Client: The target is acetolactate synthase from Candidatus Kaiserbacteria, possibly just one domain: MRYEIRITSENAPGTLYRIAGTMLRKKINIESLHVQEIDPVRHLSQFTIEIFLEPDLMEKLIKQIQRIVEVTEAKYLAIGENGKA

The starting nanobody, numbered sequentially along its chain: QVQLQESGGGLVQAGGSLKLSCTASGLTSSINAMGWFRQIARKKREFVASISLIGGRTNYLDSVKGRFIISRDDAKNTLYLQMNSLKPEDTAVYYCAASQWAGFLRSEEDFAYWGQGTQVTVSS

Co-folded model of the target and the binder:
């Protein structure tokens, strides 16, 4: 299944490294990555990531992303063959 | 094309309990998370609780954790908020919301569908 992941985090050094490390440890290839500051007052950034992963494993992945101390919100959406829910 | 209808609001004395309900109808197969927000008079609408319908993950506003319990009856497409040990500060209009996203949701902008709101008034 193809997934879009959106991660909201504090804009701190090493946040991207920790997110990418989680993917590497799970042997997940990052197919697309975009990062943008979304709240300059609160210094929040949003990562938009596309991956392929089995549905059963997606819940485990999102839990591990949420444990990253800088991450305030982590969500995902199936965008598979037609992107329909 | 999802419609949300809240019920269960009302007047209750401090220390009391209320249970809010929210029934979803329409194209509900696209919903992967639901939540409750509230608007206290003269304040911005704030997150109260959410539940991911995939995996059942819950989030709570710190000030309601331990007093409020979010739950869902999948067979009835109904979201609940059990509110215990109510305080005057909990007085607000409570809104049900739904999202196509799954996971850990707290932000108002992540929810595409909203109910009309139900008033909860807690008297001292």
């Amino acid at each position: 299944m193809r997934y879009e992941i959106r991660i909201t985090s504090e804009n701190a050094p090493g946040t991207l490294y920790r997110i990418a490390g989680t993917m590497l440890r799970k042997k997940i290839n990052i197919e697309s990555l975009h990062v943008q500051e979304i709240d300059p007052v609160r210094h929040l950034s949003q990562f938009t990531i596309e991956i392929f992963l089995e549905p059963d494993l997606m819940e485990k992945l999102i839990k591990q992303i949420q444990r990253i101390v800088e991450v305030t919100e982590a969500k995902y959406l199936a965008i598979g063959e037609n992107g329909k829910a | 094309q999802v419609q949300l209808q809240e019920s269960g609001g009302g007047l209750v004395q401090a220390g009391g309990s209320l249970k809010l309900s929210c029934t979803a109808s329409g194209l509900t197969s696209s919903i992967n998370a639901m939540g409750w927000f509230r608007q206290i008079a003269r304040k911005k609408r704030e997150f109260v609780a959410s539940i991911s319908l995939i995996g059942g993950r819950t989030n709570y506003l710190d000030s309601v954790k331990g007093r409020f319990i979010i739950s869902r009856d999948d067979a009835k497409n109904t979201l609940y908020l059990q509110m215990n040990s109510l305080k005057p500060e909990d007085t607000a209009v409570y809104y049900c919301a739904a999202s196509q996203w799954a996971g850990f949701l707290r932000s108002e902008e992540d929810f595409a569908y909203w109910g009309q709101g139900t008033q909860v008034t807690v008297s001292s």

Consultant: Every structure and outcome here is a computed prediction of the interface, with no laboratory measurement behind it.

Client: Is p.Arg57Lys likely to strengthen binding?

Consultant: No, it's probably neutral. The binder's Arg57, in CDR2, rests against target Lys63, positive beside positive. Lysine makes no lasting contact, so lost packing may offset any relief from repulsion. The starting design remains our template, the best so far.

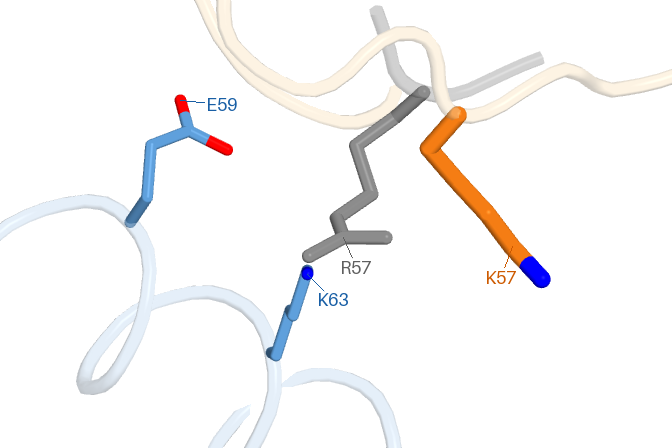
Binder edit p.Arg57Lys near target Glu59 and Lys63, with the old side chain gray, the new one orange and target residues blue. Here and below, any dashes link polar atoms that lie close in one sampled model; only those that persist from model to model count as bonds in the text.

Client: What do p.Ser107Arg and p.Asp110Phe together do to affinity?

Consultant: They lower predicted affinity sharply. In the template's CDR3, Ser107 hydrogen-bonds to target Glu73, and Asp110 forms a salt bridge with target Lys75. The variant has no reliable docked position. This polar patch may not accommodate such bulk, though either edit could be responsible.

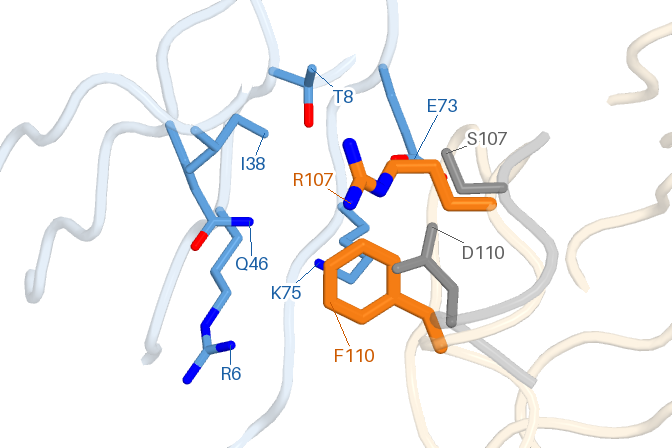
Edits p.Asp110Phe and p.Ser107Arg near target Glu73 and Lys75.

Client: Your verdict on p.Gly55Val, p.Phe104Leu and p.Asp110Glu: help, hindrance or neither?

Consultant: A major hindrance in the model, which can't place this variant with confidence. The binder's Phe104 normally lies against Ile62, Lys63 and Gln66 on a target helix, and leucine may cover that surface poorly. But valine also adds bulk near target Glu59, and glutamate lengthens the acid facing target Lys75, so the blame is unresolved.

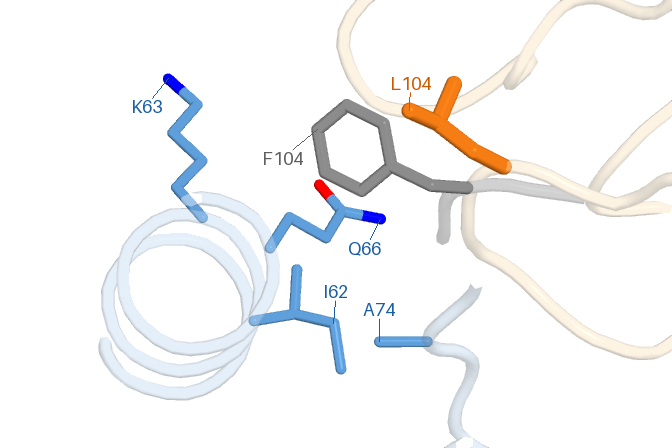
Edit p.Phe104Leu with target Ile62, Lys63, Gln66 and Ala74.

Client: Is binding lost with p.Arg57Lys, p.Phe104Met and p.Asp110Glu?

Consultant: Yes, predicted binding declines steeply, and no clear pose emerges. The lysine was harmless alone, which points toward the other edits. Flexible methionine may replace the flat ring poorly against the target helix, or glutamate may put its charge in the wrong place.

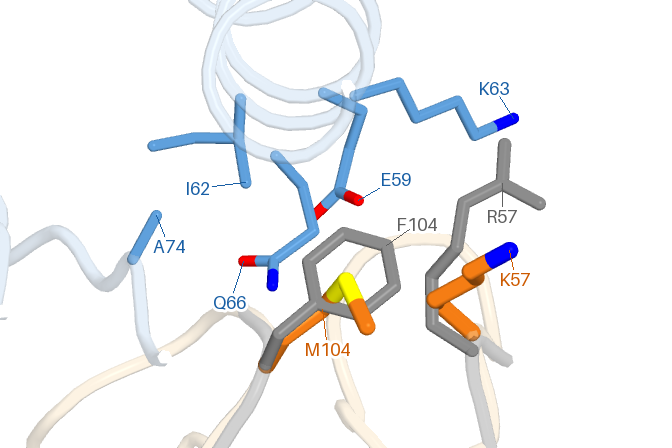
Edits p.Phe104Met and p.Arg57Lys near target Glu59, Ile62, Lys63 and Gln66.

Client: Should we consider the variant with p.Ser30Tyr, p.Gln100Lys and p.Phe111Tyr a downgrade?

Consultant: No, it's essentially a lateral move in the predictions. Binder positions 30, in CDR1, and 111, in CDR3, make no persistent target contact before or after. Lys100 settles against target Leu77, which glutamine only grazed, but that brings no net gain. The template stays.

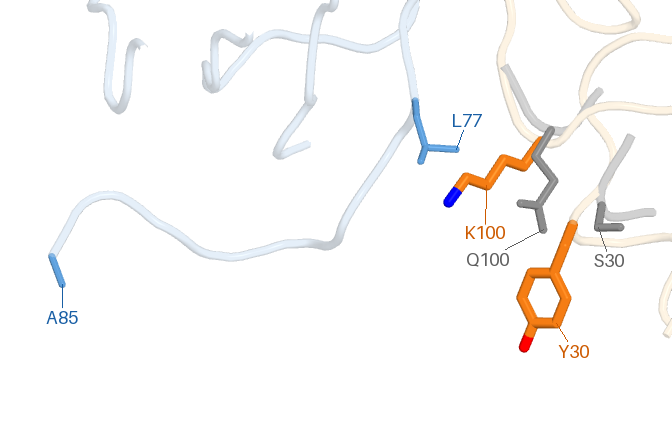
Edits p.Gln100Lys and p.Ser30Tyr, with target Leu77 and Ala85.

Client: Good or bad for binding: p.Ser29Met, p.Ser52His and p.Phe104Met?

Consultant: Bad, by prediction, and the docking is uncertain. In the template, Ser29 has no steady contact and Ser52 just brushes target Glu59, where histidine might be crowded. Losing the binder's Phe104 ring again coincides with a setback, although that change isn't isolated.

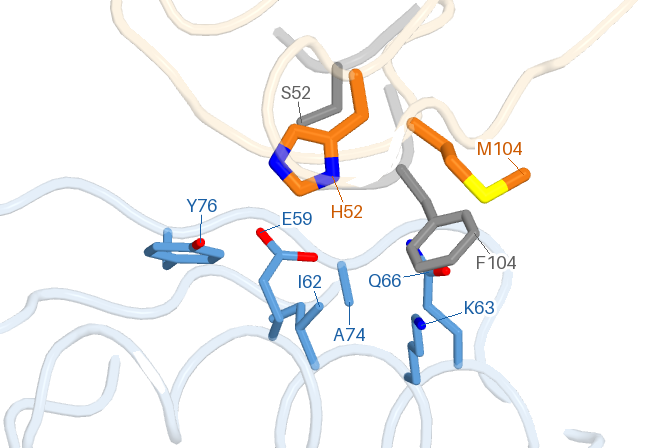
Edits p.Phe104Met and p.Ser52His near target Glu59, Ile62, Gln66 and Tyr76.

Client: Are p.Ser29Ala and p.Gly103Ala likely to strengthen binding?

Consultant: No, they probably weaken it greatly, leaving no dependable pose. With binder Ser29 making no regular contact, I suspect Gly103. It skims the target strand from Ala74 to Tyr76, while its neighbors Ala102 and Phe104 form backbone hydrogen bonds with target Tyr76 and Ala74, respectively. Even a methyl group might disturb that pairing.

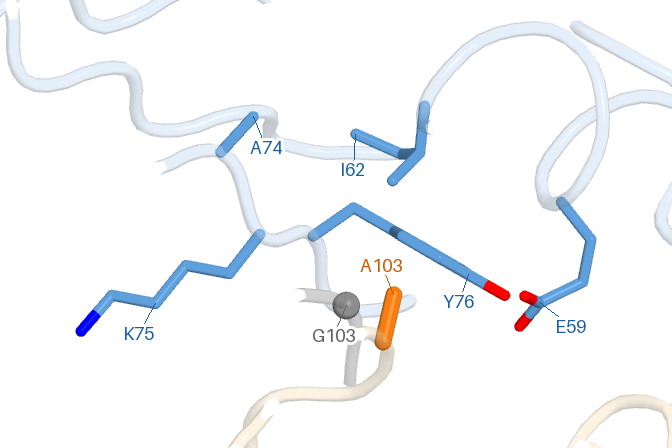
Edit p.Gly103Ala beside target Ala74, Lys75 and Tyr76.

Client: What happens to affinity with p.Trp101Gln and p.Ser107Lys?

Consultant: It's predicted to plunge, and the model finds no convincing complex. The binder's Trp101 spreads across target Glu4, Arg6, Lys75, Tyr76 and Leu77, a strand surface that glutamine could hardly cover as well. Lysine also removes the serine hydroxyl that bonds to target Glu73, so both edits may contribute.

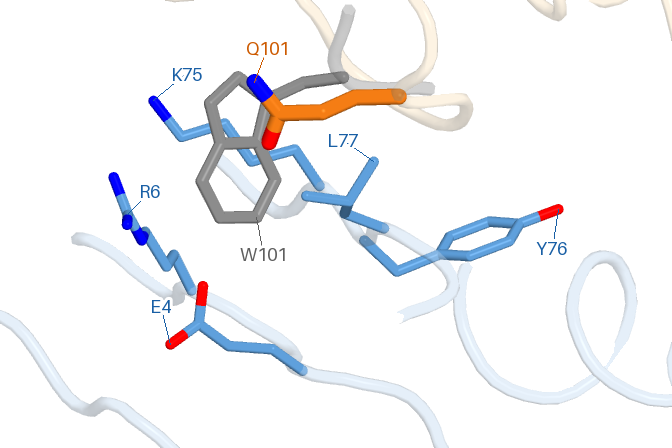
Edit p.Trp101Gln with target Glu4, Arg6, Lys75, Tyr76 and Leu77.

Client: Would p.Gly103Trp alone be a help, a hindrance or neither?

Consultant: A severe predicted hindrance. Glycine lies close along the target strand, whereas with tryptophan the binder's placement becomes unreliable. This single edit shows that the position matters. My inference is that the loop needs either glycine's tiny size or its backbone freedom.

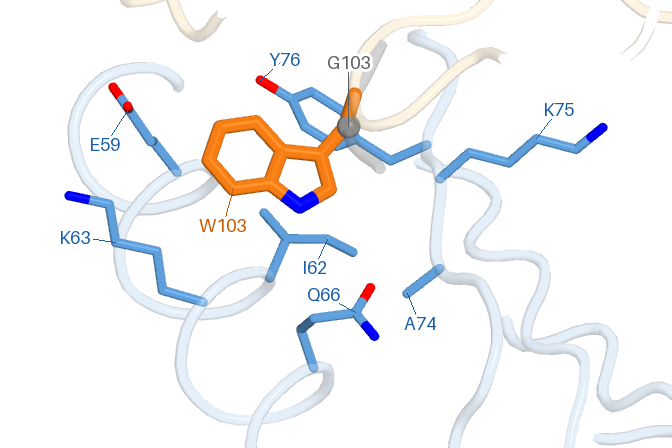
Edit p.Gly103Trp near target Ile62, Ala74, Lys75 and Tyr76.

Client: Do we lose binding with p.Ile54Asn, p.Arg106Lys and p.Ser107Val?

Consultant: No, it's preserved in the model. The binder's Asn54 keeps isoleucine's contact with target Glu59 and adds a hydrogen bond to target Tyr76. Meanwhile, binder positions 106 and 107 give up their hydrogen bonds to target Glu73: lysine only brushes it, and valine rests against it. Gains and losses may cancel, and the template is unchanged.

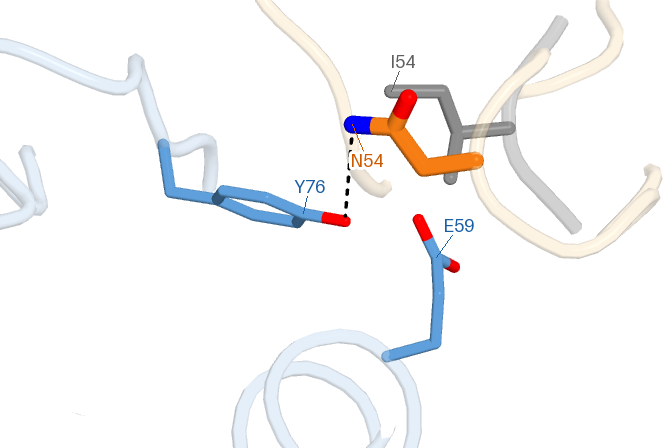
Edit p.Ile54Asn with target Glu59 and Tyr76.

Client: Is the combination of p.Arg57Trp, p.Ala102Met and p.Ser107Lys a downgrade?

Consultant: Yes, a predicted downgrade, with no trustworthy pose. The binder's Ala102 sits snugly against target Tyr76, where methionine could strain the backbone pairing. But larger side chains also arrive near target Lys63 and Glu73, so I can't single out a cause.

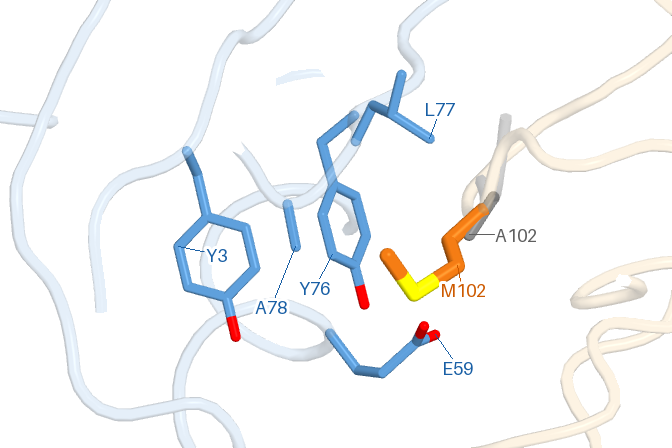
Edit p.Ala102Met near target Glu59, Tyr76 and Leu77.

Client: Are p.Gln100Lys and p.Phe104Tyr good or bad for binding?

Consultant: Good, according to the prediction, and this becomes the template. The binder's Lys100 leans on target Leu77. Its Tyr104 retains contact with target Ile62 and Gln66 and the backbone bond to Ala74, while losing contact with Lys63. Keeping an aromatic ring seems to suit the helix. Lys100 appeared in a neutral variant earlier, which hints at tyrosine's contribution without isolating it.

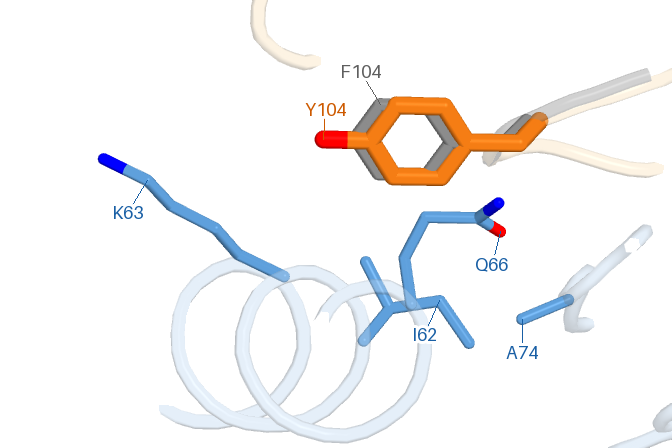
Edit p.Phe104Tyr with target Ile62, Lys63, Gln66 and Ala74.

Client: On that template, is p.Leu105Arg likely to strengthen binding?

Consultant: No, it probably weakens it drastically. The binder's Leu105 nestles against target Lys75, whose long hydrocarbon stem can suit a nonpolar partner. Arginine would bring like charges together there, a plausible reason why the model no longer settles on a pose.

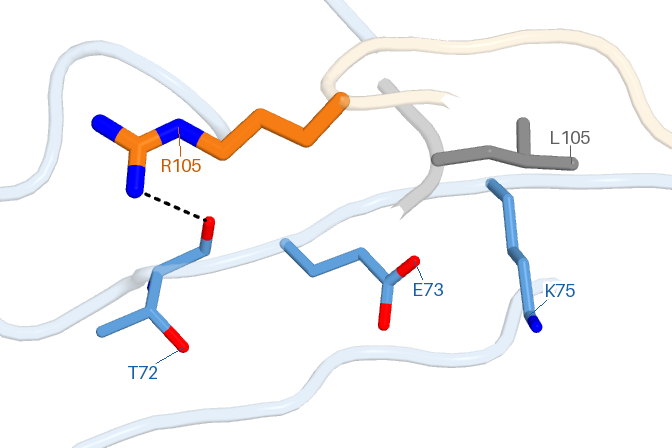
Edit p.Leu105Arg near target Thr72, Glu73 and Lys75.

Client: How does affinity respond to p.Ile54Leu, p.Trp101Ile and p.Gly103Asp?

Consultant: Computed affinity falls a long way, and the docking is unresolved. Isoleucine lacks the broad ring that covers the target's strands, and aspartate puts a charged side chain where glycine hugs them. Either could suffice. The effect of leucine beside target Glu59 can't be separated out.

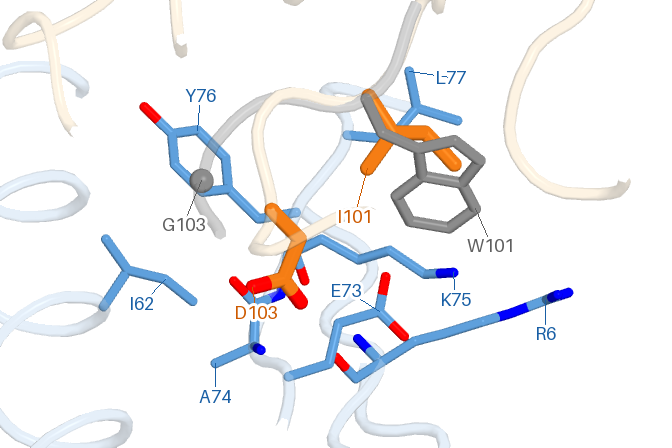
Edits p.Trp101Ile and p.Gly103Asp overlaid on the template's pose, near target Arg6, Ala74, Lys75 and Tyr76.

Client: Could you give me your verdict on p.Gly55Ser, p.Gly103Glu and p.Tyr104Phe?

Consultant: A large hindrance, as modelled, with no credible placement. Phenylalanine already fitted the target helix in the starting design, so suspicion falls on the binder's glycines. Serine adds a side chain near target Glu59, and every replacement of Gly103 so far, small or large, accompanies a heavy loss.

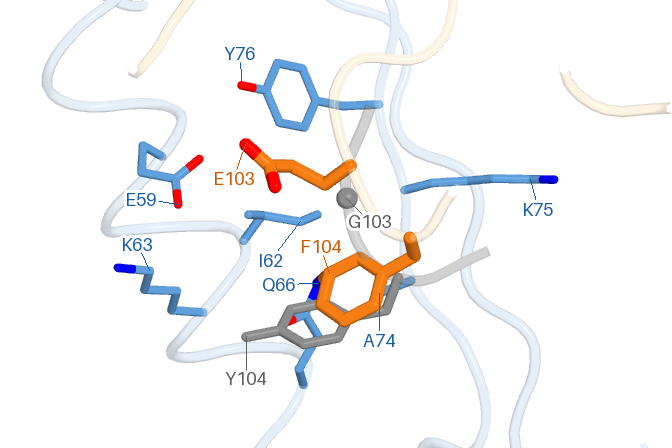
Edits p.Tyr104Phe and p.Gly103Glu near target Ile62, Gln66, Ala74 and Tyr76.

Client: Is binding lost with p.Arg57Ser, p.Lys100Arg and p.Tyr104Phe?

Consultant: No, the prediction is a gain, and all three edits enter the template. The binder's Arg57 had a salt bridge with target Glu59 in the outgoing template, but also sat against the like-charged Lys63. Serine only lightly touches both, and binder Ser52 gains a hydrogen bond to Glu59. Phe104 recovers its contact with target Lys63, while Arg100 merely grazes target Leu77. Less positive charge beside the helix may help, though no edit earns the credit alone.

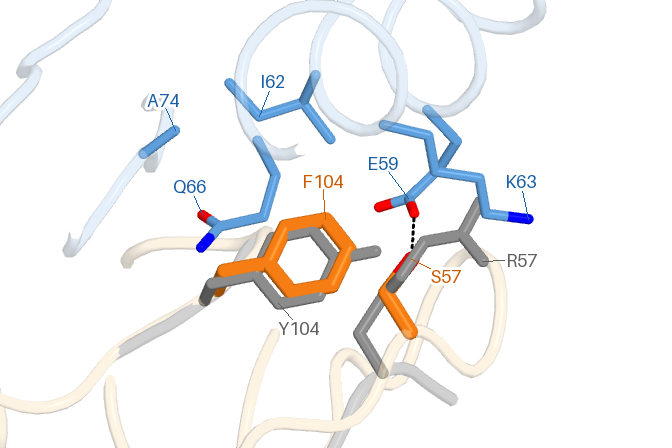
Edits p.Tyr104Phe and p.Arg57Ser near target Glu59, Ile62, Lys63 and Gln66.

Client: Should p.Gly55Arg be considered a downgrade from this template?

Consultant: Yes, a big one in the predictions. The binder's Gly55 just brushes target Glu59 and Lys63, whereas arginine presses against Glu59 without forming a salt bridge. That contact doesn't explain the loss. Valine and serine here also appeared in poor variants, so CDR2 may need glycine to hold its shape.

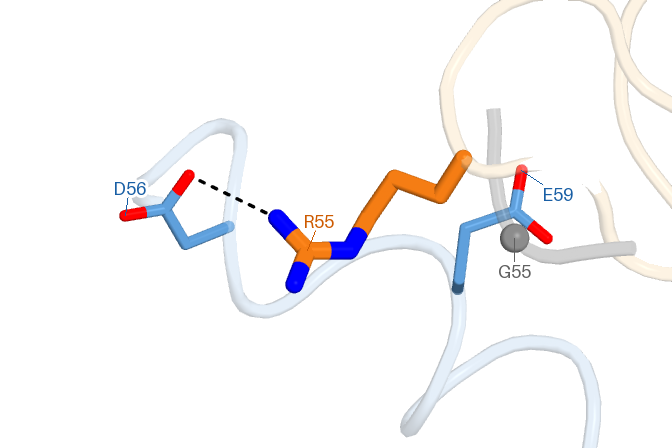
Edit p.Gly55Arg with target Asp56 and Glu59.

Client: Good or bad for binding: p.Asp110Ser?

Consultant: Good, with a large predicted gain, so it joins the template. The binder's Asp110 had a salt bridge with target Lys75 but lay near the similarly negative Glu73. Serine hydrogen-bonds to both. A small, neutral hydroxyl apparently suits this mixed-charge patch, which also fits the poor variants carrying glutamate or phenylalanine here. Framework Lys44 now approaches target Arg42, a like-charge pairing that doesn't cancel the benefit.

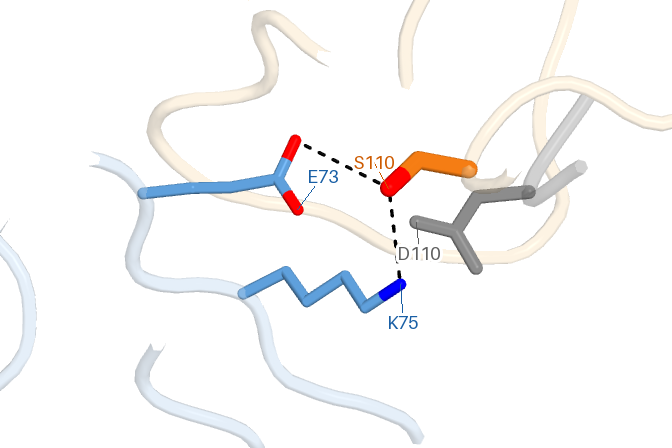
Edit p.Asp110Ser with target Glu73 and Lys75.

Client: Which design comes out best overall?

Consultant: That last variant, which differs from the start by p.Arg57Ser, p.Gln100Arg and p.Asp110Ser. It's predicted to bind far better, with a confidently modelled interface. Its sequence is: QVQLQESGGGLVQAGGSLKLSCTASGLTSSINAMGWFRQIARKKREFVASISLIGGSTNYLDSVKGRFIISRDDAKNTLYLQMNSLKPEDTAVYYCAASRWAGFLRSEESFAYWGQGTQVTVSS

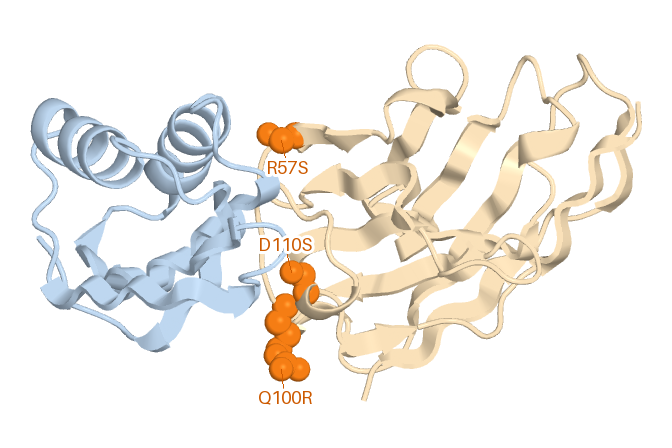
The final complex, with the target pale blue, the binder pale orange and side chains that differ from the start as orange spheres.

Client: So what does this target want from a binder?

Consultant: The predictions favor a CDR3 whose backbone pairs with the target strand at Ala74 and Tyr76, with small Ala102 and Gly103 between two aromatic residues. The binder's Trp101 covers the strand surface, and phenylalanine or tyrosine at 104 meets the helix around target Ile62 and Gln66. Nonpolar Leu105 suits target Lys75.

Around that core, they favor small, neutral hydrogen-bonding side chains: binder Ser110 between target Glu73 and Lys75, Ser107 beside Glu73, and Ser52 and Ser57, which both bond to target Glu59 in the final model. Binder positions 54, 100 and 106 appear more forgiving.

The clearest things to avoid, each seen as a single change, are tryptophan at binder position 103, arginine at 55 or 105, and aspartate in place of serine at 110. Combined edits also argue, less firmly, against any other replacement of Gly55 or Gly103, losing the ring at 101 or 104, and long, positive side chains at 107.